Target, the bacterial SsrA-binding protein: MNVYAENKKALHEFEVQETLEAGIELLGIEVKSVRSHKISLVGSYIFPRHGEVWLVGATIAPYQPNNTPKDYEQTRERKILLRKQEIQYLIGKFSTKGLTLLPLRVYNKNNRIKLLIAVARKFKKHDKRERMKERETHRTVERTLKEI

Starting antibody Fv, with heavy (HC) and light (LC) chains each numbered sequentially: VH: DVQLQESGPSLVKPSQTLSLTCSVTGDSFSSFFWSWIRKFPGNRLEYMGYVLTNGTTKYNPSLKSRISITRDTSKNQYYLDLNSVTTEDTATYYCANNPNGYWGQGTLVTVSA VL: DIVLTQSPATLSVTPGNSVSLSCRASQSIGNDLHWYQQKSHESPRLLIKYASIRESGIPSRFRGRGRGTRFRLSINSVETEDFGMYFCQQQNNPLATFGGGTKLEIK

This is the structural model for those sequences.
Amino acid sequence: MNVYAENKKALHEFEVQETLEAGIELLGIEVKSVRSHKISLVGSYIFPRHGEVWLVGATIAPYQPNNTPKDYEQTRERKILLRKQEIQYLIGKFSTKGLTLLPLRVYNKNNRIKLLIAVARKFKKHDKRERMKERETHRTVERTLKEI
Amino acid sequence: DVQLQESGPSLVKPSQTLSLTCSVTGDSFSSFFWSWIRKFPGNRLEYMGYVLTNGTTKYNPSLKSRISITRDTSKNQYYLDLNSVTTEDTATYYCANNPNGYWGQGTLVTVSA
Amino acid sequence: DIVLTQSPATLSVTPGNSVSLSCRASQSIGNDLHWYQQKSHESPRLLIKYASIRESGIPSRFRGRGRGTRFRLSINSVETEDFGMYFCQQQNNPLATFGGGTKLEIK
Repeated sequence: MNVYAENKKALHEFEVQETLEAGIELLGIEVKSVRSHKISLVGSYIFPRHGEVWLVGATIAPYQPNNTPKDYEQTRERKILLRKQEIQYLIGKFSTKGLTLLPLRVYNKNNRIKLLIAVARKFKKHDKRERMKERETHRTVERTLKEI
Repeated sequence: DVQLQESGPSLVKPSQTLSLTCSVTGDSFSSFFWSWIRKFPGNRLEYMGYVLTNGTTKYNPSLKSRISITRDTSKNQYYLDLNSVTTEDTATYYCANNPNGYWGQGTLVTVSA
Repeated sequence: DIVLTQSPATLSVTPGNSVSLSCRASQSIGNDLHWYQQKSHESPRLLIKYASIRESGIPSRFRGRGRGTRFRLSINSVETEDFGMYFCQQQNNPLATFGGGTKLEIK
């Protein structure tokens, strides 16, 4: 399995409760960029709109800038590919106070680019203080990433 | 849990830049779209644009050449700059955090000579 | 741009009676329609999200329904605190637009 991006920074702030595998609707020019690790999930979110679910704030840099349309937006919103029932489930979770939808990982599965989505909760201030020990926090984040 | 408060001048002269600050306090887990919205006399609402924590912005096309929304994560603040204002920019300005329905109290800005 | 048209512009009602407010979208928006209340000198308050989901703390007399281009907000047994402006909002990729509002006033 080839991992193209991980959102390690988000795991310092959020506790993962559930995960869901999805596809991403990419432009043809973006596929090669993603496979070349030219994608960042830092500061991005999952947001339901118009009966769909969107990856918002992710950056995909051009693989070949000279062969990229002038109007290409690296941070354009991208539709997430899910079954209808999964979309409705995520809208319900998004509407629940205290829950956030986050992208965790973009990876290859059977020659397809997949996105791992988390339903997550922000750590309380007290819990964050106890996790601020650098060694323990880093190990906890790495363990969480391996388990998901 | 999140509270937002606008601050800035209440009077701006035509052709100048309107500059506002939104201060965010409380639990900021809902920091998706750090937005500016304005309400004109006559109760018409206009969504001006947003900034994300990572600096990504999106602006209303009608304002694109005049608007800038920025943020300072260390101060937990975000900002509106609207250039070359006219009397038509007189409105109550709100900062808001869509989608969770958090709004500031609003600040009236009058553009007048 | 998605245009939202609210009707009526003004609705006069005696407390205790029920009302229904209309919002029509210029093209289909699925269930991406949200309702806000704004009283004089207050900020907008979210009532209903995604056409039919009441926000936490909103009384059950407020009900939303609709899909596609036609949406309604119902208020059963209007109370005196319900008078004010009501706006519909949509969020479509990614910029919101608002309806022109319905003023709910005492008859």

All structures and outcomes below were computed, and none was confirmed by experiment.

## Round 1: HC 32 and 99, LC 92 and 93

HC F32→I/HC P99→M/LC N92→D/LC N93→L was predicted to bind better than the starting design and became the incumbent. Both LC asparagines had only grazed the target. LC D92 now formed a salt bridge with target R49, while LC L93 lay against target F47, R49, W54 and E77. HC I32 kept its predecessor's contact with target Y45 and added F47, whereas HC M99 only brushed target F47 and F94, where proline had packed. The LC pair plausibly helped, though this round isolated no mutation.

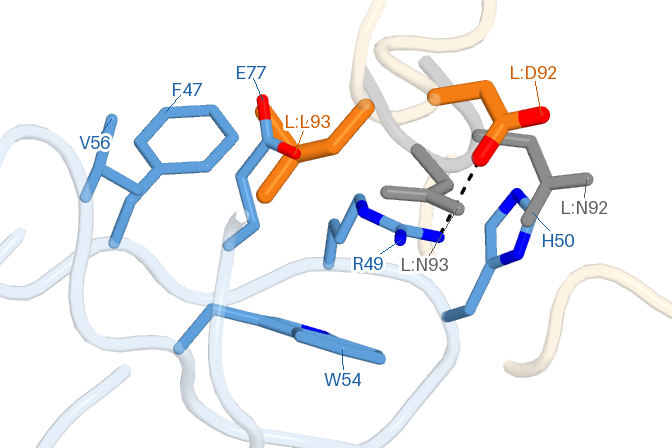
LC N93→L and LC N92→D near target F47, R49 and E77, with old side chains gray, new ones orange and target residues blue. Dashes in these pictures mark polar contacts in a single prediction; the discussion ignores those that don't recur across predictions.

## Round 2: HC 30, 32 and 54, LC 29

HC S30→G/HC I32→M/HC N54→V/LC I29→L gave a large predicted loss and no reliable pose. In the incumbent, HC N54 hydrogen-bonded to the backbone of target V42, G43 and G57, which a valine side chain cannot do. Glycine also removed the HC S30 hydroxyl beside target K122. Either could have mattered.

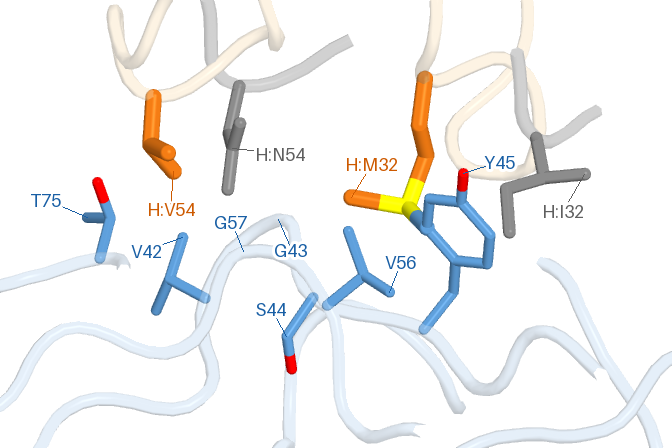
HC N54→V and HC I32→M with target V42, G43, Y45 and G57.

## Round 3: HC 52, LC 32 and 93

HC L52→F/LC D32→Q/LC L93→I badly underperformed the incumbent in silico and could not be placed with confidence. HC L52 had rested on target V56, LC D32 on target R49 and H50, and LC L93 on the patch around target F47. Larger or differently branched side chains may have fitted these sites poorly.

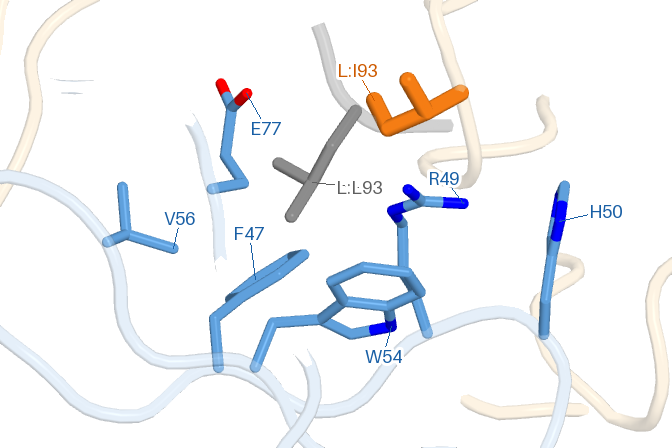
LC L93→I, laid onto the earlier design's pose, with target F47, R49, W54 and E77.

## Round 4: HC 32

HC I32→G was predicted to bind about as well as the incumbent and was not kept. Isoleucine had covered target Y45 and F47, while glycine scarcely reached Y45. Neighboring HC S31 picked up contact with that tyrosine, perhaps compensating.

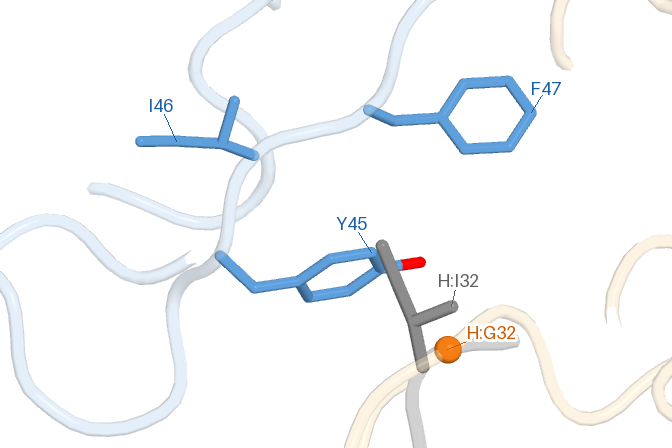
HC I32→G beside target Y45, I46 and F47.

## Round 5: HC 26, 52 and 102, LC 29

A large predicted loss followed HC G26→D/HC L52→S/HC Y102→A/LC I29→V, leaving the pose uncertain. HC G26 and HC Y102 had been peripheral, but HC L52 had packed against target V56, and LC I29 against target H50. Shrinking these nonpolar side chains was one possible cause.

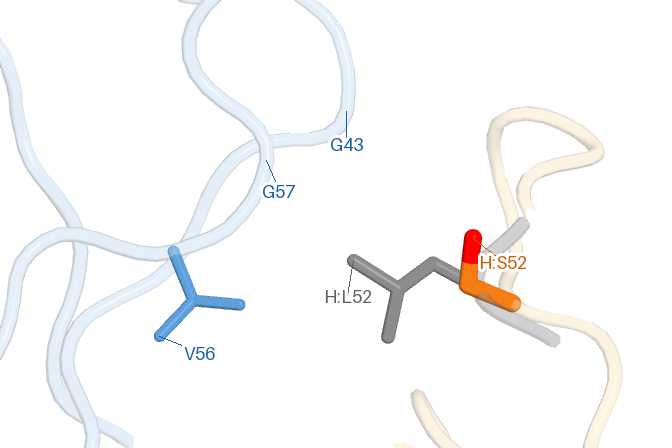
HC L52→S beside target G43, V56 and G57.

## Round 6: HC 58

HC K58→G outperformed the incumbent in silico and replaced it. Lysine had formed a salt bridge with target E73, whereas glycine made no lasting contact. Elsewhere, LC K49 regained a hydrogen bond to the backbone of target S95. The local contacts did not explain the gain, though exposed salt bridges often contribute little because water competes for both charges.

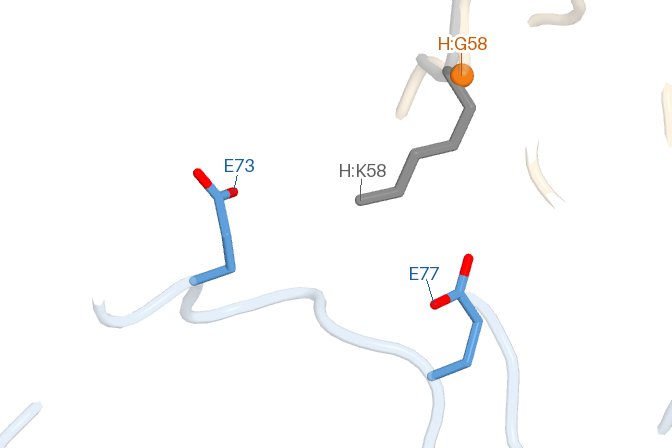
HC K58→G with target E73 and E77.

## Round 7: LC 32

With LC D32→S, the antibody was predicted to bind far worse. Aspartate had lain against target R49 and H50 and hydrogen-bonded to the latter. Serine held on to the histidine, bonding to its backbone, but no longer reached the arginine. Farther away, HC S30 lost its packing with target F14 and K122, and HC N54 its bond to target G43, suggesting a wider shift in this background.

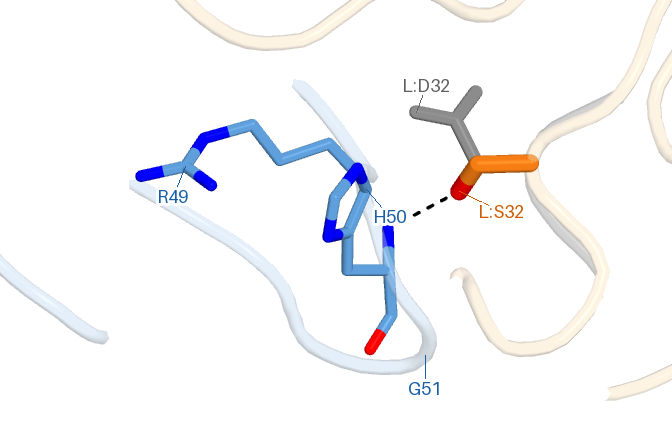
LC D32→S beside target R49, H50 and G51.

## Round 8: LC 30, 32 and 94

LC G30→Y/LC D32→S/LC P94→A produced a predicted gain and became the incumbent, despite including the serine that had just fared poorly. Where glycine had made no stable contact, LC Y30 lay across target H50 and G51 and hydrogen-bonded to Q88. LC S32 behaved as before, and neither residue at LC 94 steadily engaged the target. The tyrosine was the likeliest source of the gain, although alanine could have altered the loop.

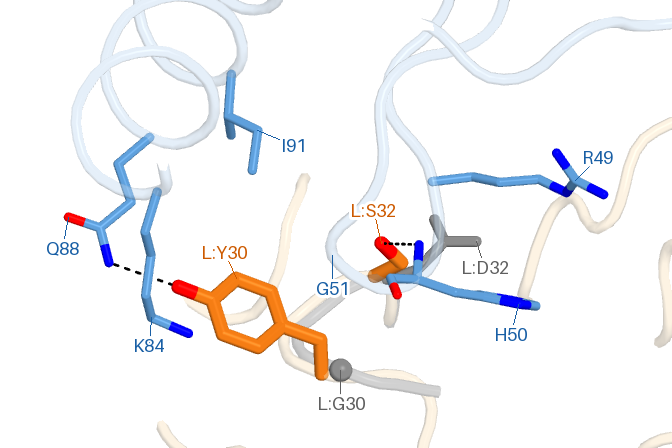
LC D32→S and LC G30→Y with target R49, H50, G51 and Q88.

## Round 9: HC 27, LC 30, 50 and 55

HC D27→N/LC Y30→F/LC Y50→V/LC E55→V underperformed severely in silico, with no dependable pose. It removed the charge that paired HC D27 with target K122 and the LC Y30 hydroxyl near target Q88. Also gone was LC Y50, which had bonded to the backbone of target P48 and covered I91 and F94. These effects could not be separated.

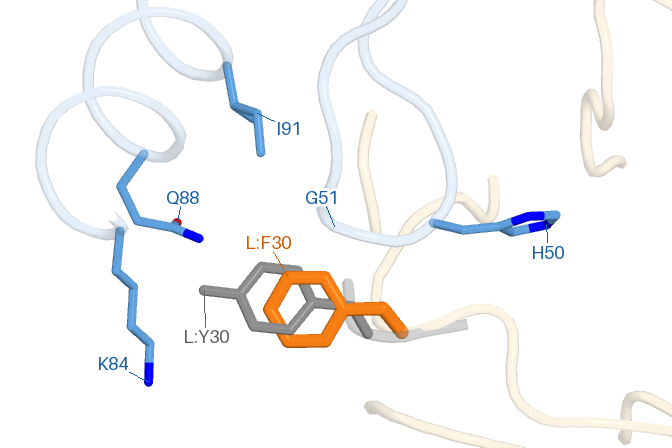
LC Y30→F with target H50, G51 and Q88.

## Round 10: HC 27, 29 and 102, LC 29

HC D27→T/HC F29→L/HC Y102→S/LC I29→A was predicted to bind much worse, and its placement was unresolved. HC D27 and HC F29 had both met target K122, so losing the charge and the ring together may have been costly. Alanine also offered target H50 less surface than LC I29 had.

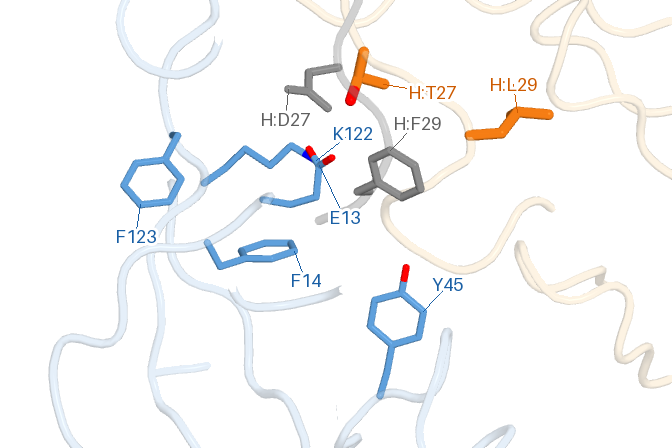
HC F29→L and HC D27→T, laid onto the earlier design's pose, with target F14, Y45 and K122.

## Round 11: HC 31 and 56, LC 93

HC S31→T/HC T56→V/LC L93→D brought a steep predicted loss. LC D93 gained a salt bridge with target R49, but gave up leucine's packing against target F47 and sat near the like charge of E77, probably a poor trade. HC V56 preserved contact with target G57 and T75, and HC 31 stayed marginal. HC D27 also parted from target K122, and HC T53 lost its bond to target Y45.

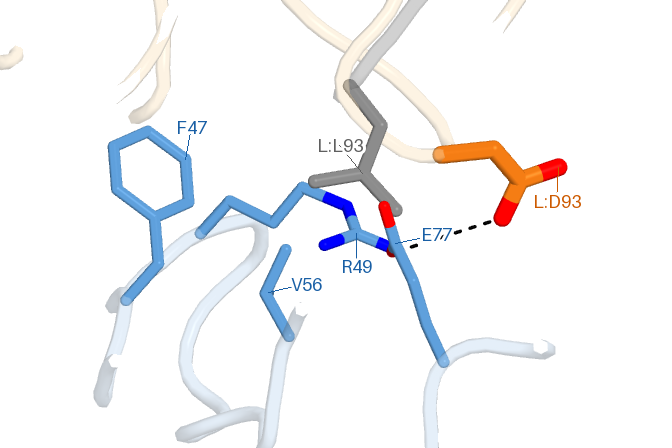
LC L93→D among target F47, R49, V56 and E77.

## Round 12: HC 33 and 56, LC 50

In silico, HC F33→W/HC T56→V/LC Y50→R greatly underperformed the incumbent and yielded no trustworthy pose. Tryptophan may have crowded target F47, where HC F33 had sat. Arginine probably suited the nonpolar target residues P48, I91 and F94 less well than the ring of LC Y50 did.

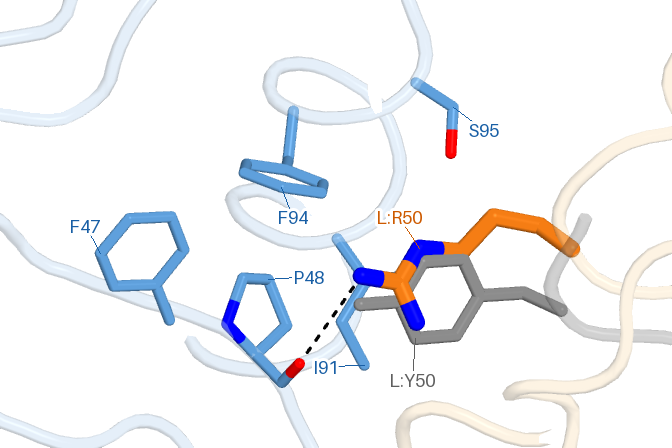
LC Y50→R with target P48, I91 and F94.

## Round 13: HC 31

HC S31→G left predicted binding essentially unchanged, so the incumbent stayed. Serine had only skimmed target Y45, while glycine bonded to it through the backbone. HC S28 and HC S30 also gained hydrogen bonds to target K122, showing that extra bonds need not improve a design.

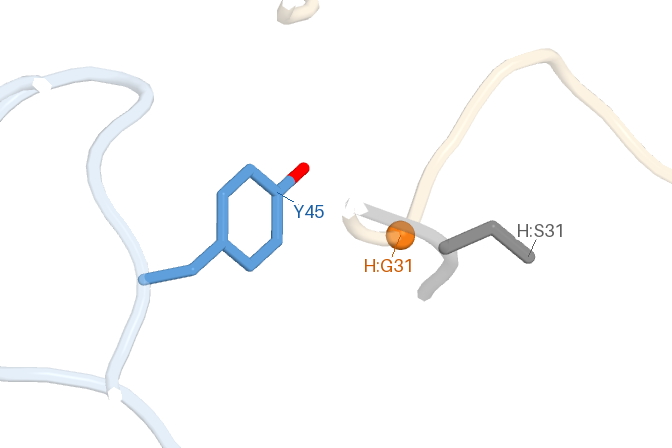
HC S31→G beside target Y45.

## Round 14: LC 93

The reversion LC L93→N caused a large predicted loss. Asparagine hydrogen-bonded to target R49 but did not replace leucine's packing against target F47, R49 and E77. Bonds from HC N54 to target G43 and LC Q90 to target H50 also disappeared. This mutation isolated leucine's value and, with round 11, suggested that well-fitting nonpolar bulk mattered more here than a polar bond.

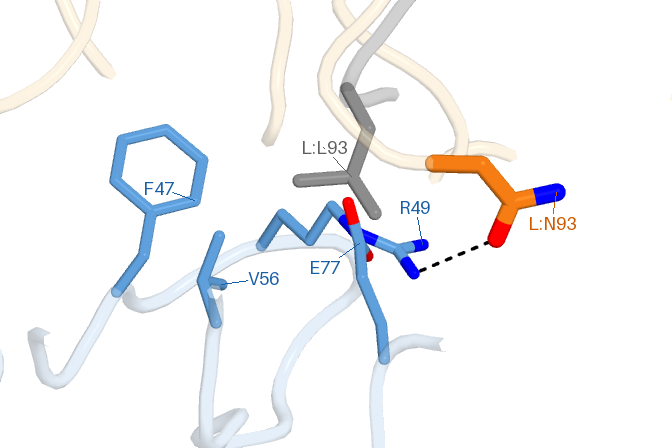
LC L93→N among target F47, R49, V56 and E77.

## Round 15: HC 30

HC S30→F was predicted to bind far worse. Serine had made a backbone hydrogen bond to target T100, whereas phenylalanine leaned on target K122. That lysine's salt bridge with HC D27 vanished, as did bonds from HC N54 to target G43 and LC Y30 to target Q88. The ring may have nudged the antibody out of position.

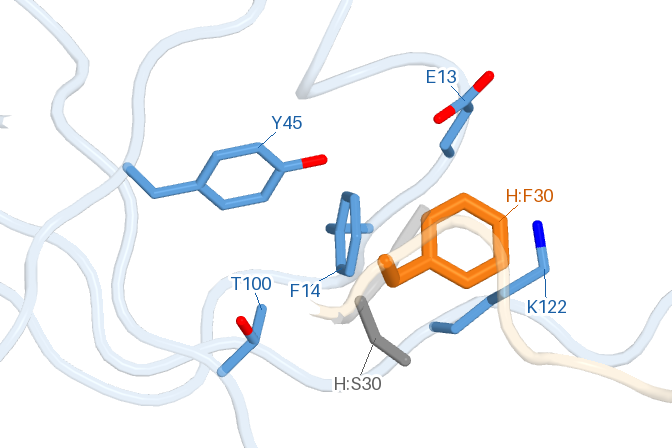
HC S30→F with target F14, T100 and K122.

## Round 16: LC 90

LC Q90→T roughly matched the incumbent in silico and was not adopted. Threonine, also polar, retained glutamine's hydrogen bond to target H50. HC M99 lost its packing with target F47, and HC D27 its salt bridge with target K122, so that bridge alone probably did not explain earlier losses.

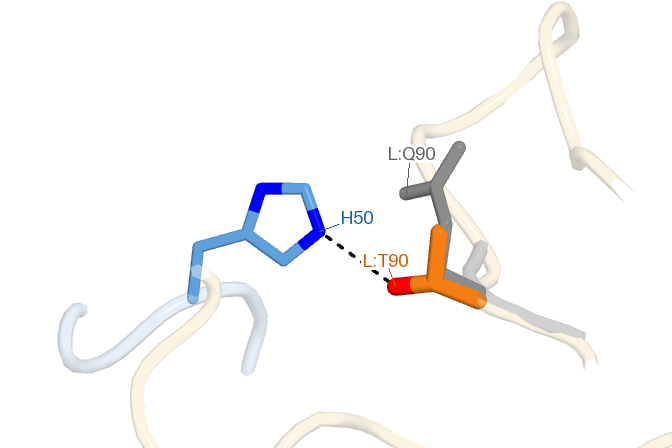
LC Q90→T beside target H50.

## What the predictions favored

The best design came from round 8 and was predicted to bind far better than the start. It carried HC F32→I/HC K58→G/HC P99→M and LC G30→Y/LC D32→S/LC N92→D/LC N93→L/LC P94→A.

Its sequence: VH: DVQLQESGPSLVKPSQTLSLTCSVTGDSFSSIFWSWIRKFPGNRLEYMGYVLTNGTTGYNPSLKSRISITRDTSKNQYYLDLNSVTTEDTATYYCANNMNGYWGQGTLVTVSA VL: DIVLTQSPATLSVTPGNSVSLSCRASQSIYNSLHWYQQKSHESPRLLIKYASIRESGIPSRFRGRGRGTRFRLSINSVETEDFGMYFCQQQDLALATFGGGTKLEIK

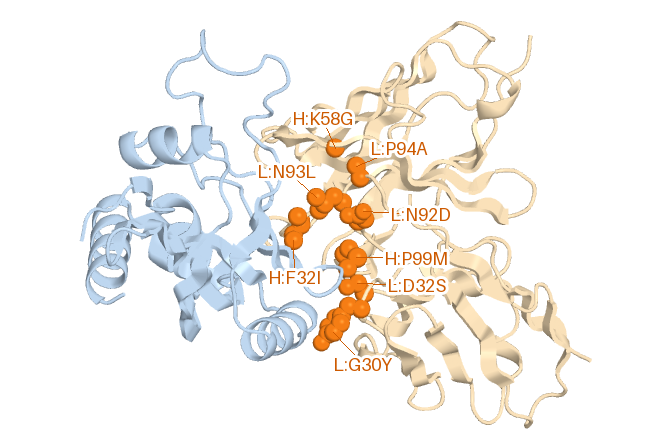
The final complex, with the target pale blue, the binder pale orange and side chains that differ from the start as orange spheres.

The predictions favored close packing around target F47, R49 and H50. Leucine at LC 93 had the clearest support. Aspartate at LC 92, paired with target R49, and tyrosine at LC 30, reaching target H50 and Q88, were favored only within combinations. Glycine was preferred over lysine at HC 58.

The modelled interface also rested on aromatic rings at LC 50, HC 29 and HC 33, aliphatic side chains at HC 52 and LC 29, and an asparagine at HC 54 bonding to the target backbone, although none was tested alone. HC 31 and HC 32 each tolerated glycine, and LC 90 threonine.

The predictions argued against a small polar or acidic residue at LC 93, a bulky ring at HC 30, and serine at LC 32 without its accompanying mutations.